Interviewer: The target is a phosphocarrier protein from unclassified Halanaerobium, and the site is mostly helix: small and greasy in the middle, with alanine, valine, isoleucine, leucine and methionine, and polar or charged at the edges, with histidine, arginine, glutamate and asparagine. What problem does that pose for a binder?

Designer: It needs two chemistries at once. Greasy side chains must cover the middle closely, because small target side chains leave shallow gaps. Around the rim, a binder residue has to satisfy polar groups or at least not bury them badly. Take every statement about binding here as a prediction drawn from modeled structures, since nothing has been measured.

Interviewer: Here are the sequences, with residues numbered sequentially along each chain.
Target: MIEKKIKIKNNNFLRAHYVAEFVNKSISYKSNITIAFDKKEVNAKNIIEVMNLRLDIDNKIEIKASGEDEKTAVIELKAFVNDETKTTNN
Starting nanobody: QVQLVESGGGLVQAGGSLRLSCAASGRISDYEIFGWFRQAPGKEREIVGAIFWFIGLPYYADSVRGRVTISRDYAQNTVYLQMNSLKPEDTAVYYCAALDLRNFFNLLRPEAYKYWGQGTQVTVSS

Computed backbone of the complex, before any changes:
């Protein structure tokens, strides 16, 4: 199991396109992937669970991955969340 | 403005499979989510699953998880519902519906969907 801590820098997780892209990317990995936030742990591959977190600026989360591609999954998902240049339509 | 037409319904024996199609016409944008709903006699309309048009990401209700697949053909403006291992309990009228992506928090609520097809009957015999 590998985990990374992230501080949310923008409001992208309130945007439906962004949440859907994040979840779709999470699904592409073989590992089990969870997001820990505010004493909750949700499946990063479940659009309903992720969108209901309502993640926003300054929220601190942990992305956890367990499986054969766990290292790649955490690195790439952290990069996805940290990509400040990414532009999406809502 | 989206117009939806379902097809592929019919009579099938328990354990069988059926593929429903939802042909969408009019202006389809990347802001659309397409939902599949069903309504059995005497019951309320319930979600079966949904798909985000722009990326092809599906969602499945727990009652059908593992037995259905939702996909879309971006070029043909069509959404599919593949149903396997059908049970008599799956007998219902199946509807295709469209939701504006900006209302995605209401994904599970039939009343949030603006455009609806006329429905196609699926009957599963024992």
């Amino acid at each position: 199991m590998i985990e990374k801590k992230i501080k949310i820098k923008n409001n992208n997780f309130l945007r439906a396109h962004y949440v859907a892209e994040f979840v779709n990317k999470s699904i592409s990995y073989k590992s089990n992937i969870t997001i820990a936030f505010d004493k909750k742990e949700v499946n990063a591959k479940n659009i309903i669970e992720v969108m209901n977190l309502r993640l926003d600026i300054d929220n601190k989360i942990e992305i956890k991955a367990s499986g054969e591609d766990e290292k790649t999954a955490v690195i790439e998902l952290k990069a996805f969340v940290n990509d400040e240049t990414k532009t999406t339509n809502n | 403005q989206v117009q939806l037409v379902e097809s592929g319904g019919g009579l099938v024996q328990a354990g069988g499979s059926l593929r429903l199609s939802c042909a969408a016409s009019g202006r389809i944008s990347d802001y659309e989510i397409f939902g599949w709903f069903r309504q059995a006699p005497g019951k309320e309309r319930e979600i079966v699953g949904a798909i985000f048009w722009f990326i092809g990401l599906p969602y499945y209700a727990d009652s059908v998880r593992g037995r259905v697949t939702i996909s879309r053909d971006y070029a043909q403006n069509t959404v599919y519902l593949q149903m396997n291992s059908l049970k008599p309990e799956d007998t219902a009228v199946y509807y295709c519906a469209a939701l504006d992506l900006r209302n995605f928090f209401n994904l599970l609520r039939p009343e949030a969907y603006k455009y609806w097809g006329q429905g196609t009957q699926v009957t599963v015999s024992s």

Interviewer: The starting design is the first running best. What does it put on the site?

Designer: Y31 in CDR1 lies on the target's H17. From CDR2, F52, I55, L57 and Y59 cover the helices around A20 and I47, while F54 meets H17. From CDR3, L101, F104, F105 and L107 reach A16, I48, M51 and R54.

Interviewer: The first candidate is F52L, in CDR2. What does the phenylalanine do beforehand?

Designer: F52 rests against the target's A20 and I47, in the greasy middle. The swap is predicted to bind worse, so the running best stays. The model doesn't settle on a placement for L52. Leucine is still greasy, but it lacks the flat aromatic ring, and that may be what this spot misses.

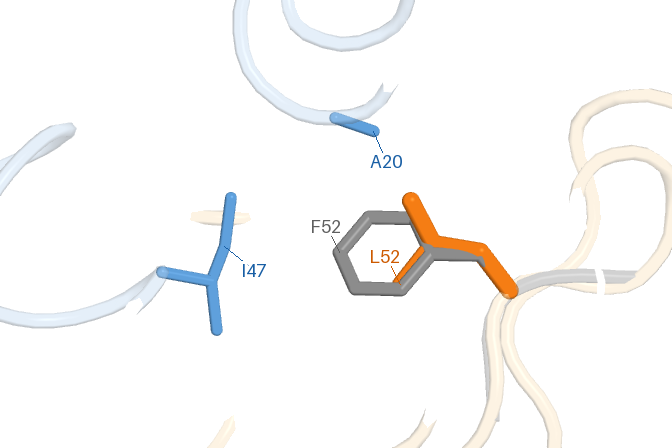
Close-up of F52L laid onto the earlier design's pose, with the old side chain gray, the new one orange and the target's A20 and I47 blue. Each close-up shows one of several predicted models, with close polar atoms joined by dashes; the text goes by what most predictions agree on, which may be fewer bonds.

Interviewer: Next is Y31Q in CDR1, which trades an aromatic ring for a polar amide.

Designer: Y31 sits against the target's H17. Without it, the complex is predicted to be destabilized, and the swap is dropped. Q31 has no reliable modeled position. A likely reason is that glutamine cannot offer H17 an aromatic face.

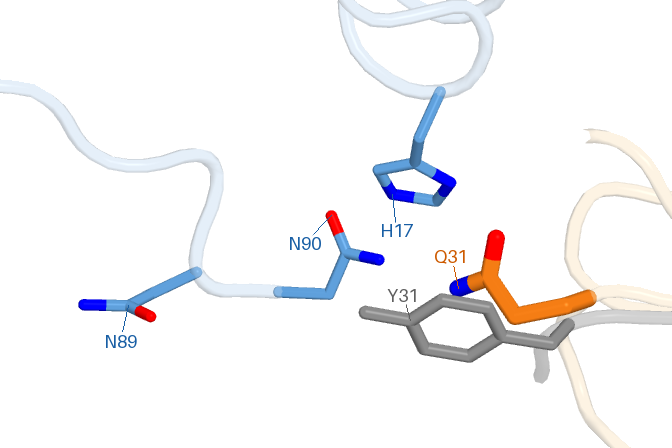
Close-up of Y31Q, with the target's H17, N89 and N90 drawn.

Interviewer: The next candidate keeps Y31Q and adds two more: D30T+Y31Q+F52G. What is at stake at the three positions?

Designer: D30, in CDR1, only grazes the target's H17. Y31 covers that same histidine, and F52 covers A20 and I47. Together the swaps are computed to be unfavorable, and the running best is unchanged. None of the three new residues is placed with confidence. Glycine has no side chain to cover the greasy patch, which probably hurts, but the result belongs to the trio and can't be divided among them.

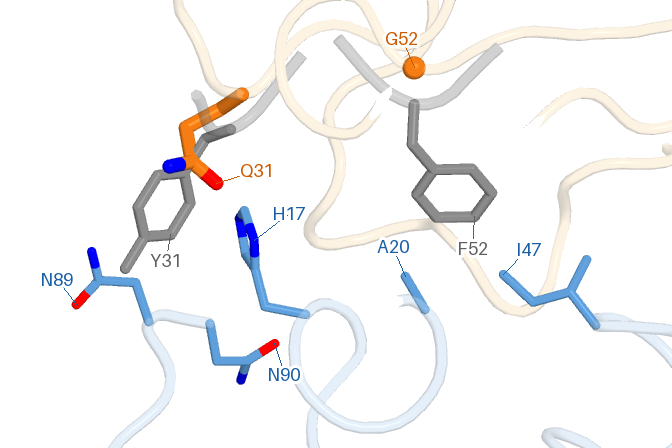
Close-up of Y31Q and F52G, with the target's H17, A20, I47, N89 and N90 drawn.

Interviewer: Now CDR3, with F105R. That puts a positive charge where there was a greasy ring.

Designer: F105 leans on the target's M51 and R54, at the edge of the site. The arginine is predicted to bind much more tightly, and this candidate becomes the running best. R105 still touches M51 and R54, and its side chain now hydrogen-bonds to the backbone of M51. That bond is the probable gain, since phenylalanine's side chain can't make one. There is a cost to note: R105 sits close to the target's R54, which carries the same charge.

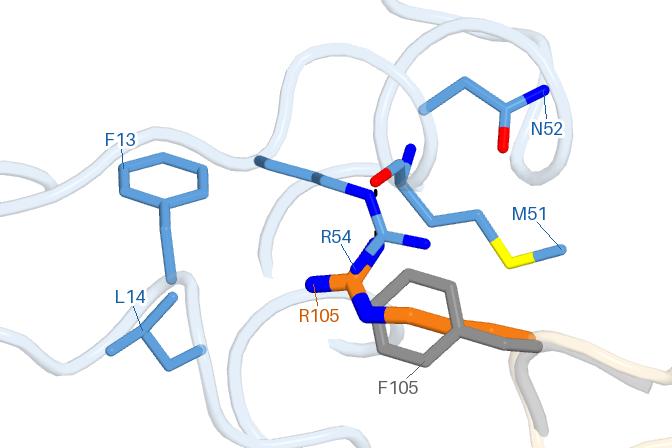
Close-up of F105R, with the target's F13, L14, M51, N52 and R54 drawn.

Interviewer: On top of F105R comes E32P+I55V+L101E, one swap in each CDR.

Designer: E32 has no steady contact with the target. I55 lies against A20, E21 and N24, and L101 against A16. The combination is predicted to stabilize the complex, and all three swaps are carried forward. V55 keeps the contacts of I55, E101 still touches A16, and P32 remains free of steady contact. Elsewhere F104 now reaches the target's R15, while F54 loosens from H17. The contacts hardly change, so they don't say which swap helps.

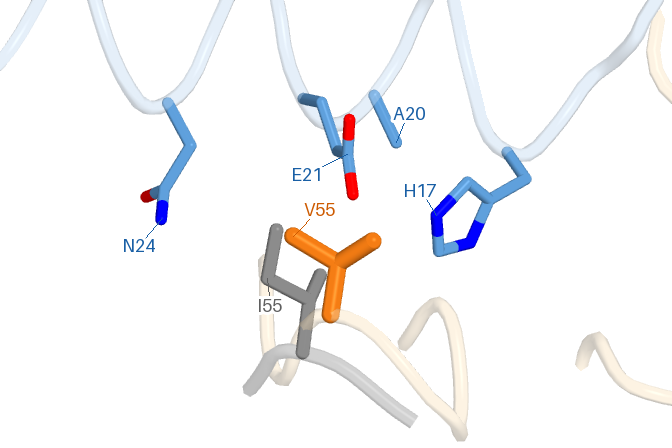
Close-up of I55V, with the target's H17, A20, E21 and N24 drawn.

Interviewer: The next candidate is F54L+L57I+E101I, all ending in aliphatic side chains.

Designer: F54 has only a marginal touch on the target's H17. L57 is buried against A20, V23 and I47, and E101 lies on A16. The trio is predicted to bind far worse, so the running best stands. None of the new side chains gets a dependable position. Isoleucine is as greasy as leucine but branches differently, so shape may matter at 57. With three swaps made together, that remains a guess.

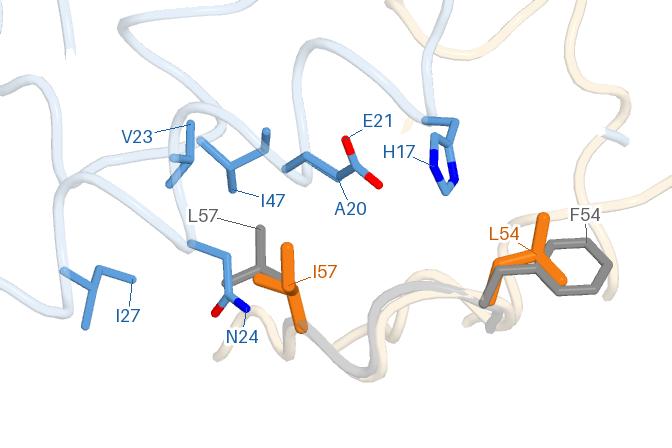
Close-up of F54L and L57I laid onto the earlier design's pose, with the target's H17, A20, E21, V23, N24, I27 and I47 drawn.

Interviewer: Then P32E+E101L+R105W. Two of those restore the original residues, and the third tries a large aromatic at 105.

Designer: P32 has no steady contact and E101 touches the target's A16. R105 hydrogen-bonds through its side chain to the backbone of F13 and M51, and lies against M51 and R54. The candidate is computed to be unfavorable and isn't kept. It does gain something: E32 hydrogen-bonds to the backbone of the target's H17, F52 reaches A16, and L107 reaches M51. But L101 loses its steady contact, and W105 covers L14, M51 and R54 without the arginine's hydrogen bonds. Losing those bonds may outweigh the extra greasy contact, though no single swap can be blamed.

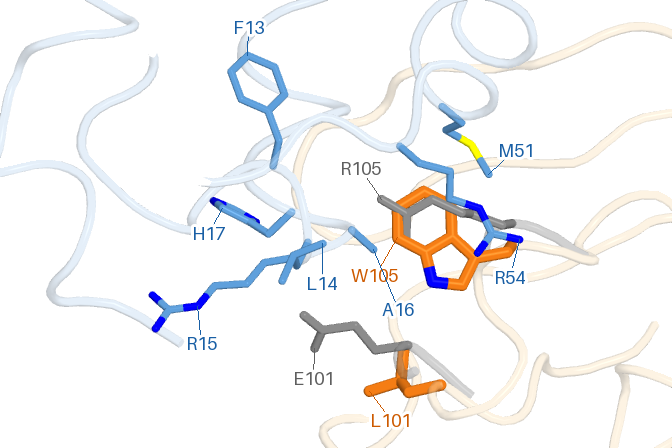
Close-up of E101L and R105W, with the target's F13, L14, R15, A16, H17, M51 and R54 drawn.

Interviewer: N103R is a single swap in CDR3. Does N103 touch the target?

Designer: Not steadily. The swap is predicted to bind about as well as the running best, which is retained. R103 finds no steady contact either, which fits a side chain that takes no direct part in the interface.

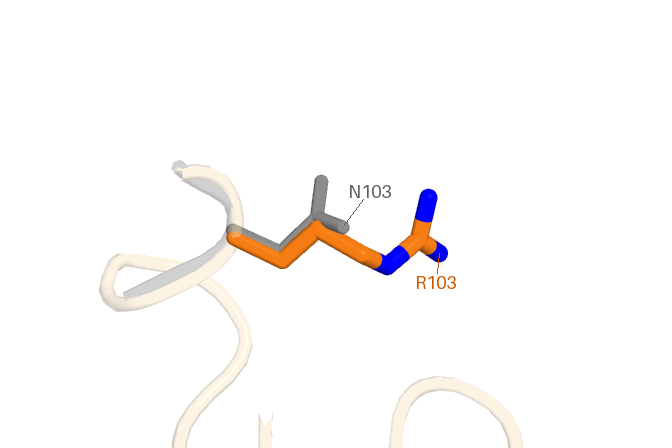
Close-up of N103R, where no target residue is close enough to be drawn.

Interviewer: L57A isolates position 57, trimming the leucine to a stub.

Designer: L57 fills the space between the target's A20, V23 and I47. Cutting it back is predicted to destabilize the complex severely, and L57 stays. A57 still meets A20 and touches N24, but it no longer reaches V23 or I47. Farther off, F104 lets go of R15 and R105 loses its hydrogen bond to the backbone of F13. Alanine is probably just too small to cover this greasy patch.

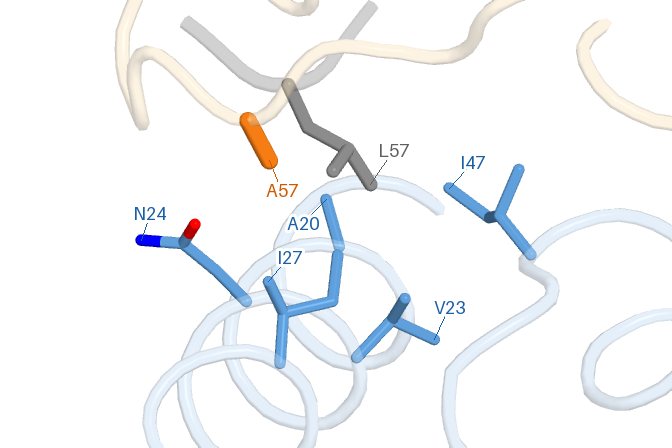
Close-up of L57A, with the target's A20, V23, N24, I27 and I47 drawn.

Interviewer: F52L comes back, this time as F52L+V55Y+F104L.

Designer: F52 covers the target's A20 and I47, and V55 lies along A20, E21 and N24. F104 is the broadest contact of the three, spanning L14, R15, A16, V19 and M51. The combination is predicted to bind much more weakly, and it is set aside. No replacement has a trustworthy pose. Two aromatic rings are lost from the greasy middle, and a bulky one arrives at 55. Any of these could hurt, and the candidate doesn't separate them.

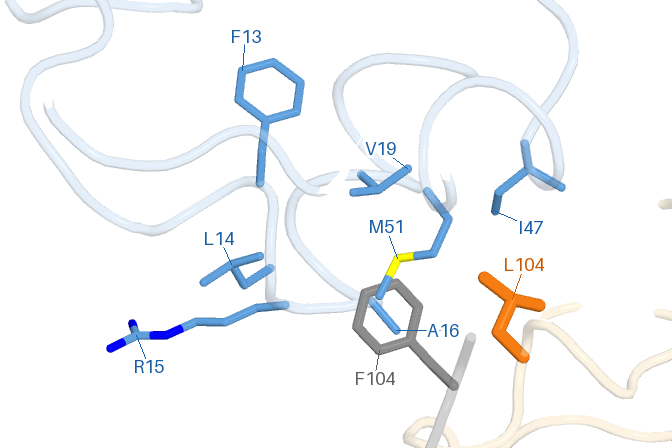
Close-up of F104L, with the target's F13, L14, R15, A16, V19, I47 and M51 drawn.

Interviewer: E101L on its own should tell us about the glutamate.

Designer: E101 lies against the target's A16. Returning to leucine is computed to be strongly unfavorable, so E101 is kept. Oddly, L101 touches more of the target: A16, H17 and N90. F54 also regains H17, while F104 loses R15. The contact list alone therefore doesn't explain the drop. One possibility is that a charged, polar side chain suits this edge better than a greasy one.

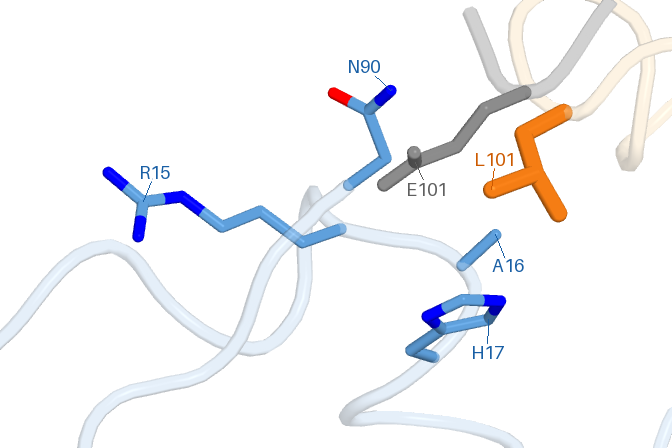
Close-up of E101L, with the target's R15, A16, H17 and N90 drawn.

Interviewer: F52M tests a long, flexible, greasy side chain at 52.

Designer: F52 bridges the target's A20 and I47. Methionine there is predicted to bind far worse, and F52 remains. M52 keeps A20 but gives up I47, and R105 loses its hydrogen bond to the backbone of F13. As with F52L, the replacement is greasy but not aromatic, so the ring itself seems to matter.

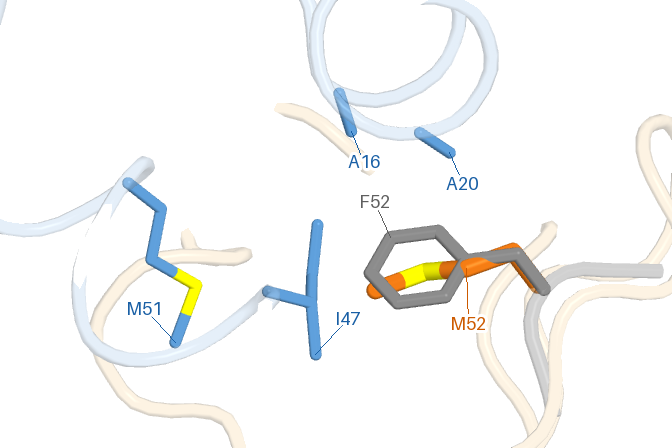
Close-up of F52M, with the target's A16, A20, I47 and M51 drawn.

Interviewer: W53V removes a large aromatic right next to F52. What does W53 contact?

Designer: Nothing on the target, at least not steadily. The swap is predicted to bind better, and it joins the running best. V53 makes no steady contact either, but its neighbors shift: P32 now touches the target's A16, F52 extends to M51, and F54 settles on H17. In exchange, E101 no longer lies against A16, nor R105 against M51. The effect looks indirect, and the contacts don't show why it should help.

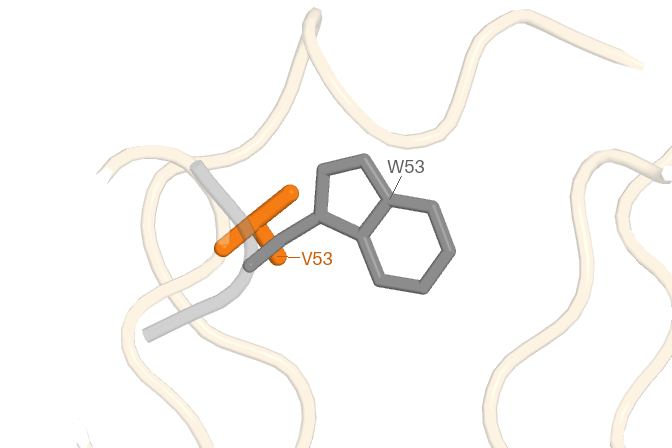
Close-up of W53V, where no target residue is close enough to be drawn.

Interviewer: D100S, in CDR3, swaps a negative charge for a small polar group.

Designer: D100 has no steady contact with the target. The candidate is computed to be neither favorable nor unfavorable to any clear degree, and D100 stays. S100 doesn't touch the target either, so the charge at 100 appears to matter little.

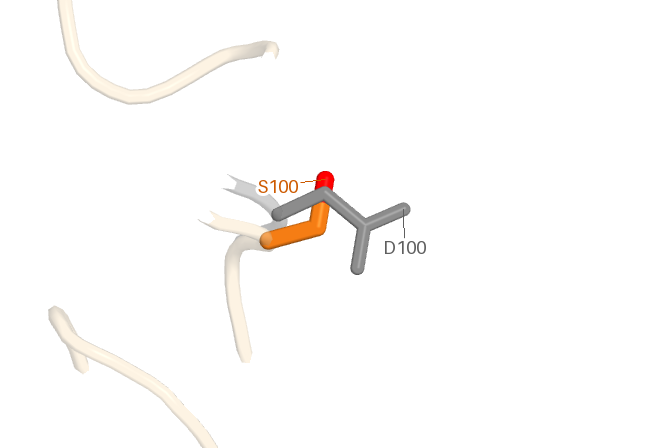
Close-up of D100S, where no target residue is close enough to be drawn.

Interviewer: N103R is tried again, now with V53 in the background.

Designer: N103 is still clear of the target. This time the swap is predicted to bind far more weakly, and N103 is retained. R103 gains no steady contact, so the contacts explain neither the drop nor its disagreement with the earlier, neutral result. The background differs by W53V, but a link to that is unproven.

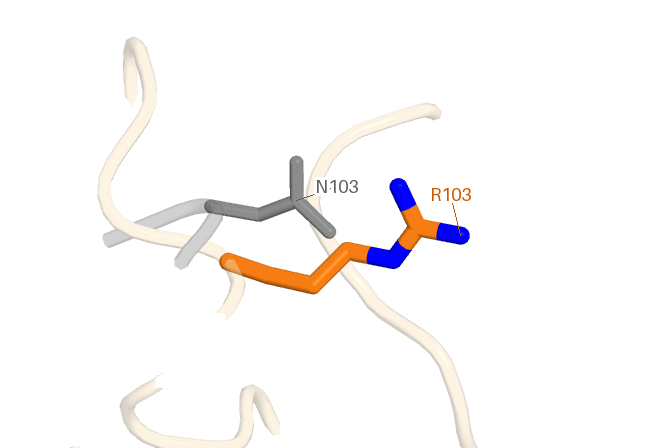
Close-up of N103R in the background carrying V53, where no target residue is close enough to be drawn.

Interviewer: And L57F+Y59R+F104W?

Designer: L57 covers the target's A20, V23 and I47, Y59 rests on I48, and F104 spans L14, R15, A16, V19 and M51. The trio is predicted to destabilize the complex badly, and it is rejected. None of the three is placed confidently. Larger rings at 57 and 104 may not fit, and a charge at 59 would face the greasy I48, but the swaps can't be told apart.

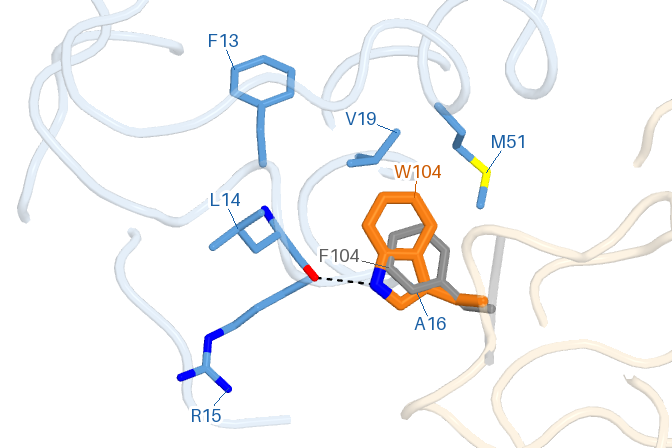
Close-up of F104W, with the target's F13, L14, R15, A16, V19 and M51 drawn.

Interviewer: So where does the running best end up?

Designer: The overall best is the W53V candidate, which carries E32P+W53V+I55V+L101E+F105R relative to the start. It is predicted to bind far better than the starting design, and its modeled interface is confident. Whether it binds in reality is unknown.
Final design: QVQLVESGGGLVQAGGSLRLSCAASGRISDYPIFGWFRQAPGKEREIVGAIFVFVGLPYYADSVRGRVTISRDYAQNTVYLQMNSLKPEDTAVYYCAALDERNFRNLLRPEAYKYWGQGTQVTVSS

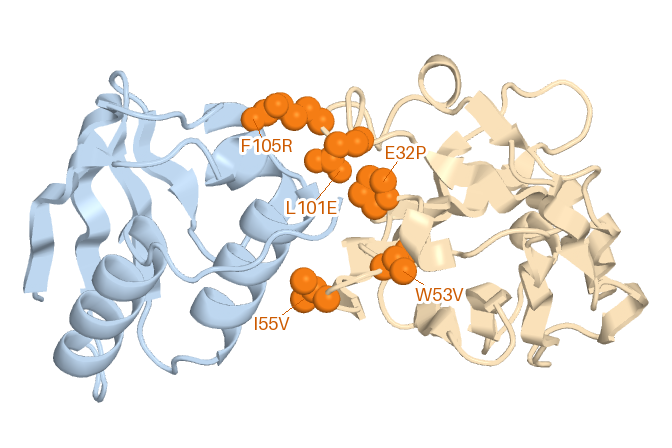
The whole final complex, with the target pale blue, the binder pale orange, and the side chains that differ from the start shown as orange spheres.

Interviewer: What does this target want from a binder?

Designer: The predictions favor a greasy core with a polar edge. At 52 they favor phenylalanine over the target's A20 and I47; leucine and methionine each fall short alone. At 57 they favor leucine, since alanine is too small, while isoleucine and phenylalanine fail only in mixed company. F104 spans the widest stretch, from L14 to M51, and is best left alone, though leucine and tryptophan there were never tested singly. Y31 is worth keeping opposite H17, at least against glutamine.

At the rim, arginine at 105 is the clearest gain, with side-chain hydrogen bonds to the backbone of F13 and M51 that seem to outweigh its closeness to R54. Glutamate at 101 is favored over leucine, and in the final model its side chain hydrogen-bonds to the backbone of A16. Valine at 55 is acceptable, but its own contribution is unresolved, as is that of proline at 32.

The things to avoid are shrinking the greasy anchors, trading the ring at 52 for a flexible chain, and judging a swap by its contacts alone. E101L touches more and is predicted to bind worse; W53V touches nothing steadily and is predicted to bind better. Positions away from the target, such as 103, still need retesting whenever the background changes.